A binder for the DUF3887 domain-containing protein from the Chryseobacterium group faces a mixed chemical problem. The site is built mostly from β-strands, with hydrophobic side chains set among charged and polar ones. Covering the first kind is favorable, while burying the second without a partner is costly.

Target sequence: MKKLLFLLISFLFISCNFNQTYHNREEDKKDAEKITGKFYSLLKKNNREEAFKLIDNKFFETTNKKQLNQMIDDINAECGDKISDTQLKIWETSVSVGTNSKSQYILLYRVERNIQNTQEKFTLEKDDDSIKIVGYDVSLAQ

Starting antibody Fv: VH: EVQLVESGGNLVQPGGSLRLSCEVSGFTISRYSISWVRQAPGQGLEWLSIIDKYGSPYYAESVKDRFTISRPDSKNTLYLQMNSLRAEDTGTYFCARLSNGIWDGMDVWGQGTTVTVSS VL: DIQMTQSPSSLSASVGDRVTITCQASQDIEDLLNWYQQKPGKAPKLLIYGASNLQTGVSSKFSGSGSGTHFTLTISSLQPEDIATYYCQQGLFFSSSFGGGTKVEIK

This is the structural model for those sequences.
Amino acid sequence: MKKLLFLLISFLFISCNFNQTYHNREEDKKDAEKITGKFYSLLKKNNREEAFKLIDNKFFETTNKKQLNQMIDDINAECGDKISDTQLKIWETSVSVGTNSKSQYILLYRVERNIQNTQEKFTLEKDDDSIKIVGYDVSLAQ
Amino acid sequence: EVQLVESGGNLVQPGGSLRLSCEVSGFTISRYSISWVRQAPGQGLEWLSIIDKYGSPYYAESVKDRFTISRPDSKNTLYLQMNSLRAEDTGTYFCARLSNGIWDGMDVWGQGTTVTVSS
Amino acid sequence: DIQMTQSPSSLSASVGDRVTITCQASQDIEDLLNWYQQKPGKAPKLLIYGASNLQTGVSSKFSGSGSGTHFTLTISSLQPEDIATYYCQQGLFFSSSFGGGTKVEIK
């Protein structure tokens, strides 16, 4: 009686590329909100050093930390540095699992500031199982 | 100053392949999102694909299994590889630059290149 | 997918008329709506971004309004150079779509 172990065919089949993509799941939105919420909390405490650690290094390839500090200073001067509310208005997520997966999160907030309200858009990406900010855009709210 | 110029449009047979190019000048291609839009003769505009400023590609459902957008930054050129072409792919193909910001309007367009899929 | 319903599909108006074109989104898109003009044989040209912001170099006779699901483009005084097809476009982050277009003629 011979035991036949033909797991090789299954093993070769497993080496194919699989990507499963999930769109607009509430749980993926909540994962991104943890990062943006922490970013706002740190900015409110005037702790930019820790806030900038939430930002992916690839962001700083096009905008250095001095430029980001100046951008935040300009927003605060024009719109106010007191944030009383942040309301998520539109969000989209694309979370992929599998070989060479890519995940991206876009969150658009209305932000209540003491001089002028703003719209603030975050672009986030998943890197080594951590979600990091790769884009931050601000405009005046209507 | 800021320009996009499409090329590579041709007559091809059904089932064939074609690669379109979009050469940019007056701006750094990797700092902007760039999109492909087509227009069949006498028809409206149809969005096809985008490569965002972070390098991630997205596709309309109608083309996602057949078309591939790519941006090798060393050439200031965007490509659209089109495979398994069909008669309904006939039209003028534009590349367009999106503005940076929240609203992402397509603020600069090329002149278009014409693709004809016919036996 | 977000569907953009544009109306009317065509219109004819007299020189000097105020023209209004509407666009409706199948879901709330806030102000992520852009308007384009396309003359025959030419590439589209951005007119309005973010529902109501006039693009640099565009005539102030064009204006946009709306948010959420209902948007309008207004031409305050129609002139022969405004003969074109006008498109709305939703600019959500991972996809985009155009309305069907509105062909504007003078008569």
């Amino acid at each position: 009686m011979k035991k036949l172990l033909f797991l090789l065919i299954s093993f070769l089949f497993i080496s194919c590329n699989f990507n499963q993509t999930y769109h607009n799941r509430e749980e993926d939105k909540k994962d991104a909100e943890k990062i943006t919420g922490k970013f706002y909390s740190l900015l409110k405490k005037n702790n930019r050093e820790e806030a900038f650690k939430l930002i992916d290094n690839k962001f700083f390839e096009t905008t250095n930390k001095k430029q980001l500090n100046q951008m935040i200073d300009d927003i605060n001067a024009e719109c106010g540095d007191k944030i009383s509310d942040t309301q998520l208005k539109i969000w989209e997520t694309s979370v992929s699992v599998g070989t060479n997966s890519k995940s991206q999160y876009i969150l658009l907030y209305r932000v209540e500031r003491n001089i002028q309200n703003t719209q603030e858009k975050f672009t986030l990406e998943k890197d080594d199982d951590s979600i990091k900010i790769v884009g931050y855009d601000v405009s005046l709210a209507q | 100053e800021v320009q996009l110029v499409e090329s590579g449009g041709n007559l091809v047979q059904p089932g064939g392949s074609l690669r379109l190019s979009c050469e940019v000048s007056g701006f750094t291609i990797s700092r902007y999102s760039i999109s492909w839009v087509r227009q069949a003769p006498g028809q409206g505009l149809e969005w096809l694909s985008i490569i965002d400023k972070y390098g991630s590609p997205y596709y309309a459902e109608s083309v996602k299994d057949r078309f591939t957008i790519s941006r090798p930054d060393s050439k200031n050129t965007l490509y659209l590889q089109m495979n398994s072409l069909r008669a309904e792919d006939t039209g003028t193909y534009f590349c367009a630059r999106l503005s940076n910001g929240i609203w992402d309007g397509m603020d600069v367009w090329g002149q278009g290149t014409t693709v004809t899929v016919s036996s | 997918d977000i569907q953009m319903t544009q109306s009317p599909s065509s219109l004819s108006a007299s020189v000097g008329d105020r023209v209004t074109i509407t666009c409706q989104a199948s879901q709330d898109i806030e102000d992520l709506l852009n308007w384009y003009q396309q003359k025959p044989g030419k590439a589209p040209k951005l007119l309005i971004y973010g529902a109501s912001n006039l693009q640099t170099g565009v005539s102030s006779k064009f204006s946009g309004s709306g948010s959420g699901t209902h948007f309008t483009l207004t031409i305050s005084s129609l002139q022969p150079e405004d003969i074109a097809t006008y498109y709305c476009q939703q600019g959500l982050f991972f996809s985009s779509s155009f309305g069907g277009g509105t062909k504007v003629e003078i008569k």

Structures and binding effects here are all computed, and none is measured. Numbering runs sequentially along each chain. Antibody residues are labeled heavy or light, and unlabeled residues belong to the target. Each variant is built on and compared with the template, the best design so far.

The first variant combines heavy K53->N, heavy S56->T and light F94->K, and is predicted to reduce binding greatly. In the template, the heavy positions only graze the target, whereas light F94 in CDR-L3 lies against E92, T93, S94, Q104 and I106 and hydrogen-bonds to E92 through its backbone. Placing a charge beside I106 may be costly, but the variant has no reliable pose in which to check this.

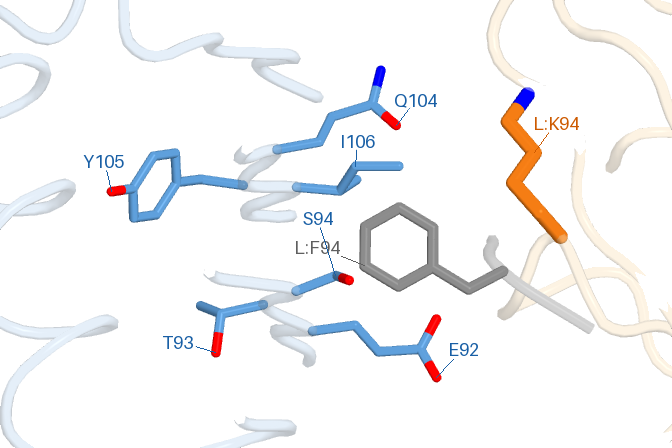
Light F94->K laid onto the template's pose near E92, Q104 and I106, with the old side chain gray, the new one orange and target residues blue. Throughout, dashed lines are the polar contacts of just the one model drawn; some don't hold up in repeat predictions, and the text doesn't count them.

With heavy Y54->F, heavy G101->N and light F94->W, the expected binding is weaker. Heavy F54 keeps the tyrosine's contacts with T123, V134 and G135 and adds K58. However, heavy N101 lacks the glycine's backbone hydrogen bond to K121, and both light W94 and its neighbor light F93 lose their backbone bonds to E92. The larger ring may displace the loop.

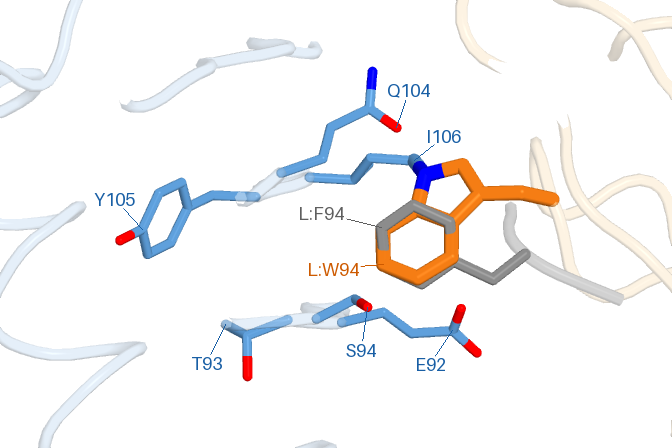
Light F94->W beside E92, T93, Q104 and I106.

The predicted effect of heavy Y58->W, G101->K and I102->L is detrimental. Heavy L102 retains L108 and Q119 and also reaches K121 and S139. Yet heavy W58 gives up the tyrosine's hydrogen bond to Q104, heavy W103 leaves S139, and heavy K101 makes no lasting contact. A lysine would be a poor electrostatic neighbor for K121.

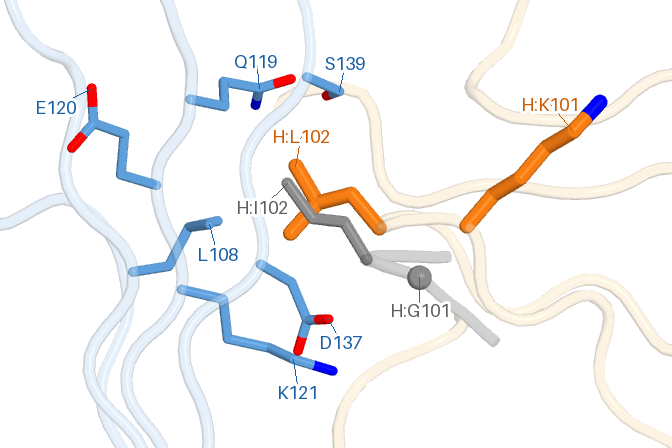
Heavy I102->L and G101->K near L108, Q119, K121 and S139.

Against the template, heavy Y54->M, heavy G101->Y and light F93->V are predicted to be far worse. No dependable pose emerges. In the template, light F93 spans I90, E92, I106, L108 and K121, an area that valine is probably too small to cover, although the heavy changes may share the blame.

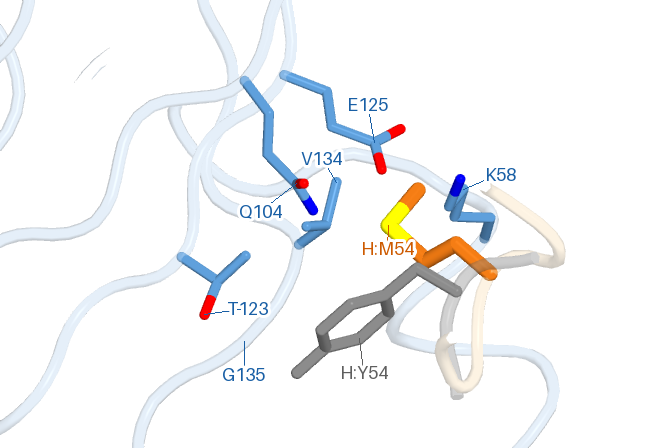
Heavy Y54->M laid onto the template's pose near T123, V134 and G135.

Heavy D52->Y, heavy G101->E and light E30->D together reduce modeled binding. The pose shifts, the shorter light D30 only brushes K89 and I90, and neither new heavy residue holds a contact. Even a charge complementary to K121 fails to replace the backbone bond of heavy G101, suggesting that this CDR-H3 position needs glycine's small size or flexibility.

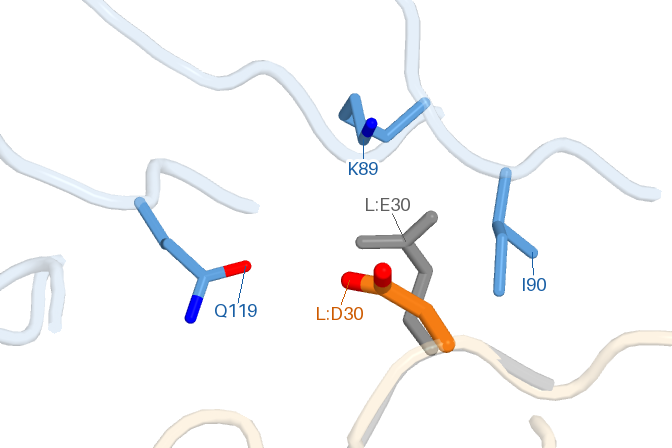
Light E30->D beside K89 and I90.

All told, the heavy R31->Y, Y54->E and P57->E variant is predicted to bind about as well as the template. Heavy positions 31 and 57 contribute little contact before or after. Heavy E54 keeps V134 and trades T123 and G135 for E125 and a backbone bond to K102, so an aromatic ring seems dispensable here. The template stays unchanged.

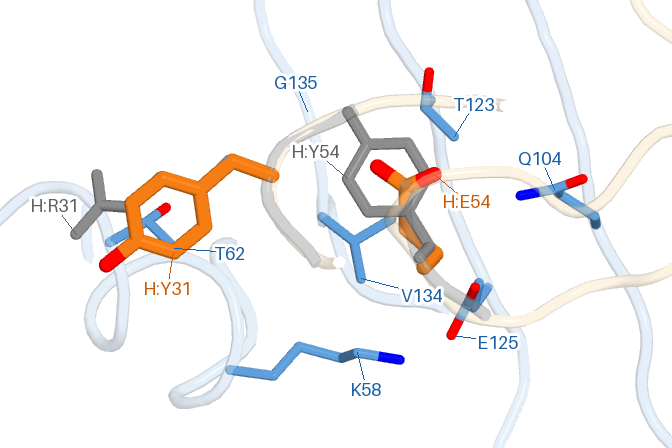
Heavy Y54->E and R31->Y, with T62, T123, E125 and V134.

For light D31->R, G50->D and F94->L, essentially no effect on affinity is expected. The first two positions remain at the fringe, near Q142. Light L94 preserves the backbone bond to E92 and the packing except at S94, so leucine appears an adequate hydrophobic substitute. Elsewhere, heavy Y54 and P57 gain hydrogen bonds while heavy W103 loses S139. These changes are not carried forward.

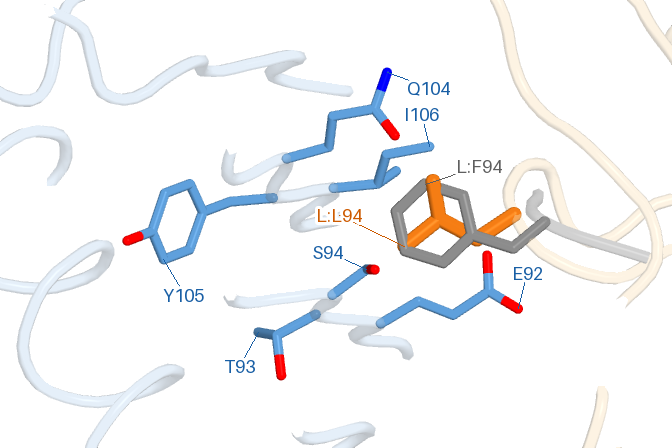
Light F94->L near E92, T93, Q104 and I106.

The combination of heavy Y54->R, light E30->M and light F94->L compares unfavorably with the template in predicted binding. Heavy R54 forms a salt bridge with E125, and light M30 extends to L108 and Q119. Meanwhile, light L94 touches only E92 and I106, and light F93 stops packing against I90 and E92. The gains may not repay this loosening of CDR-L3.

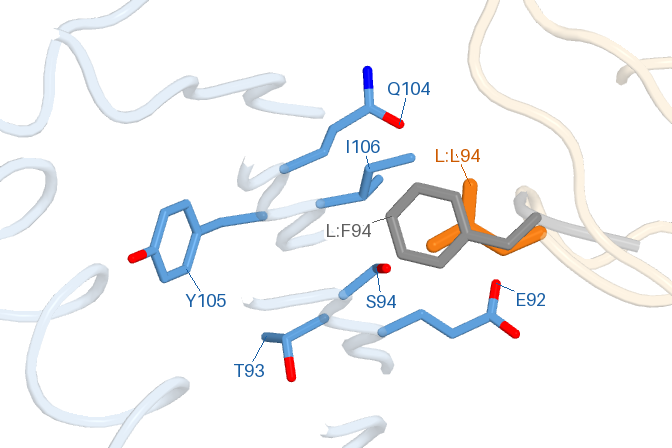
Light F94->L beside E92 and I106.

Heavy Y58->G, light I29->N and light D31->A also lower the computed binding. None of the new residues maintains a target contact. Glycine cannot reach Q104 as the tyrosine does, and light F93 again loses packing on I90 and E92. Light I29 scarcely meets the target, so its role may be to support the neighboring loops.

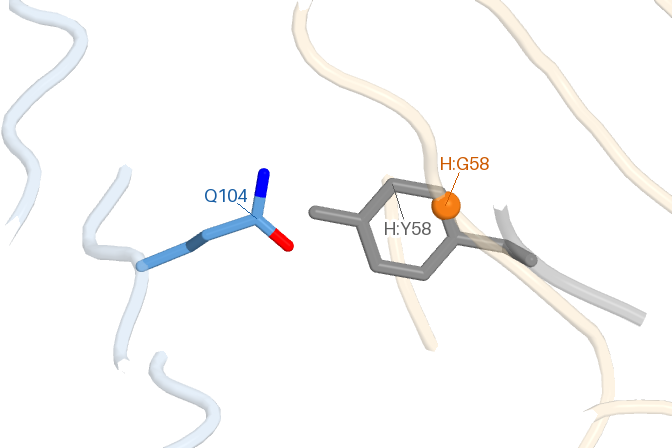
Heavy Y58->G near Q104.

The heavy S56->V, heavy W103->F and light E30->Y variant is predicted to bind more strongly. Light Y30 in CDR-L1 keeps K89 and I90, extends over L108 and Q119, and hydrogen-bonds to Q119. Methionine has a similar reach, but tyrosine adds a rigid ring and a polar tip suited to this mixed surface. Heavy F103 moves from S139 to Q119, while heavy V56 only skims Q104. Credit cannot be divided among the changes, and all three enter the template.

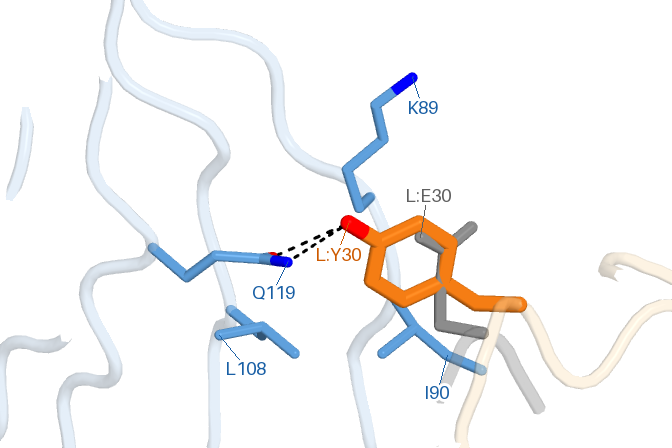
Light E30->Y with K89, I90, L108 and Q119.

The expected effect of heavy K53->S, light L92->N and light F93->L is severely detrimental. No reliable pose is found. In the current template, heavy K53 forms a salt bridge with D137 and light L92 rests on I90 and E92. The variant thus removes a charge pair, puts a polar group beside I90 and sacrifices the broad ring of light F93, any of which could matter.

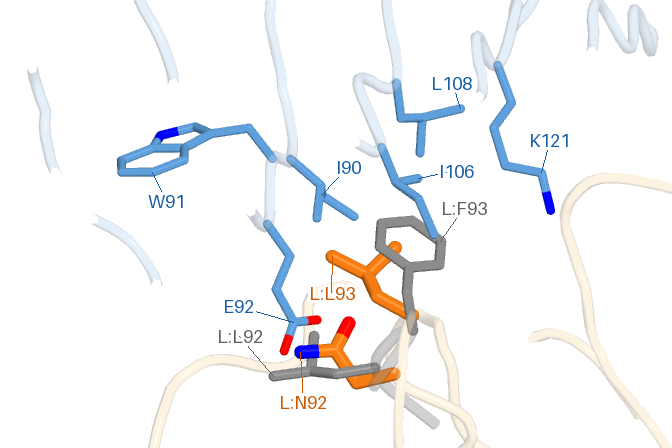
Light F93->L and L92->N near I90, E92, I106 and L108.

Relative to the template, heavy F103->I, light Y30->E and light S52->R give much poorer predicted binding. Light E30 forms a salt bridge with K89 but abandons L108 and Q119. Heavy I103 hardly reaches Q119, light R52 stays peripheral, and heavy D104 loses its salt bridge with K121. This is consistent with the two aromatic residues helping to secure the area around Q119.

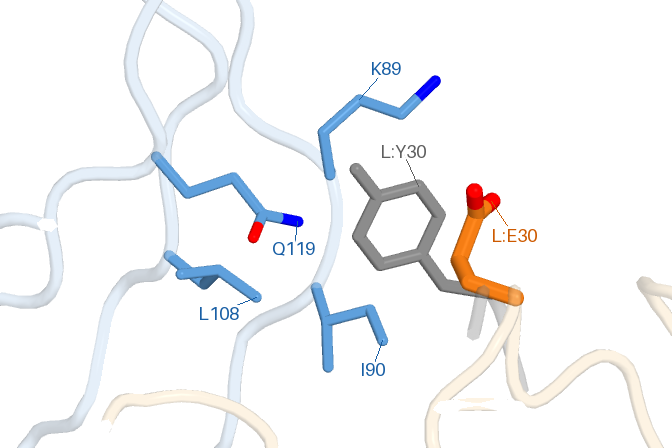
Light Y30->E with K89, I90, L108 and Q119.

Heavy V56->M, heavy Y58->V and light F94->Y sharply reduce the modeled binding. Heavy M56 packs against Q104 and light Y94 hydrogen-bonds to it, but heavy V58 loses contact and light Y94 no longer packs on E92, T93 or S94. Farther away, heavy F103 releases Q119, and light Y30 loses L108 and its bond to Q119. Rearranging the contacts at Q104 may disturb the fit across the site.

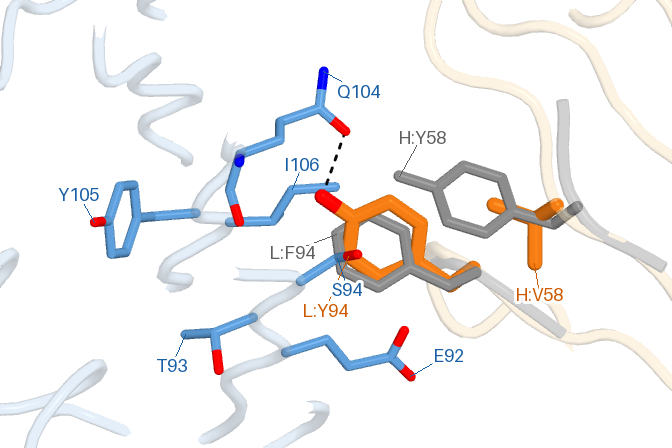
Light F94->Y and heavy Y58->V around E92, Q104 and I106.

Overall, the light D28->F, F93->V and F94->R variant is predicted to bind far more weakly. Light D28 is marginal in the template, but the other changes strip both rings from the surface around I106. Without a trustworthy pose, the cause remains an inference, though every variant that shrinks light F93 or puts a positive charge at light 94 fares this way.

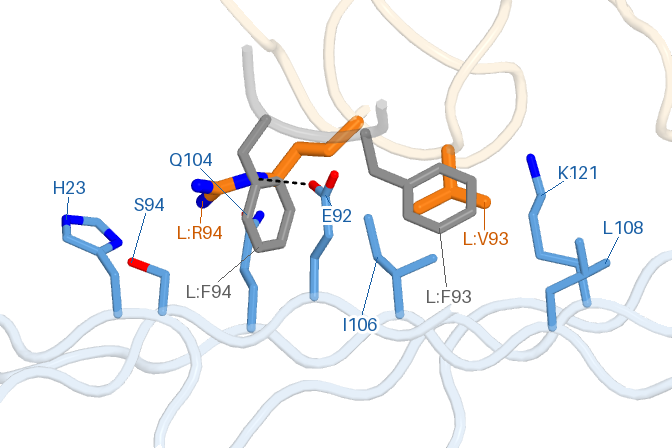
Light F94->R and F93->V near E92, I106 and L108.

The predicted effect of heavy P57->I, heavy I102->V and light F94->L is beneficial. Heavy V102 keeps L108 and D137 and exchanges K121 for V138 and S139, while heavy position 57 remains out of contact. Light L94 retains I106 and its backbone bond to E92, and light S95 adds a backbone bond there. Heavy Y58 trades its Q104 bond for packing on H23, and heavy V56 settles against Q104. Since light F94->L also appears in neutral and weaker variants, it cannot claim the gain alone. All three changes are kept.

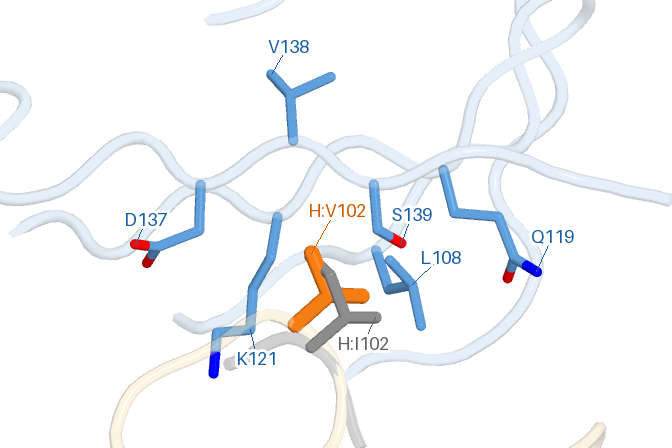
Heavy I102->V among L108, D137, V138 and S139.

This last template is the best design, with a confidently modeled interface and far better predicted binding than the start. It carries heavy S56->V, P57->I, I102->V and W103->F, and light E30->Y and F94->L.

Final sequence: VH: EVQLVESGGNLVQPGGSLRLSCEVSGFTISRYSISWVRQAPGQGLEWLSIIDKYGVIYYAESVKDRFTISRPDSKNTLYLQMNSLRAEDTGTYFCARLSNGVFDGMDVWGQGTTVTVSS VL: DIQMTQSPSSLSASVGDRVTITCQASQDIYDLLNWYQQKPGKAPKLLIYGASNLQTGVSSKFSGSGSGTHFTLTISSLQPEDIATYYCQQGLFLSSSFGGGTKVEIK

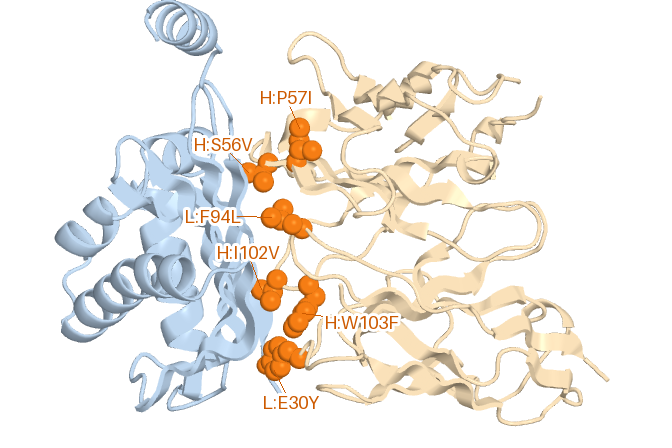
The final complex, with the target pale blue, the binder pale orange and side chains that differ from the start as orange spheres.

The predictions favor hydrophobic cover over I90, I106 and L108, with hydrogen bonds and charge pairs around it. In the light chain, this means phenylalanine at 93, leucine at 92, leucine or phenylalanine at 94, backbone bonds from CDR-L3 to E92, and tyrosine at 30 to reach Q119. In the heavy chain, it means glycine at 101 and aspartate at 104 to hold K121, a compact hydrophobic residue at 102, phenylalanine at 103 and tyrosine at 58.

Because the changes come in groups, these preferences are inferences. The predictions argue against shrinking light F93, placing a positive charge or a larger ring at light 94, and replacing heavy G101 or Y58. They also give no support to adding a salt bridge where doing so costs packing elsewhere.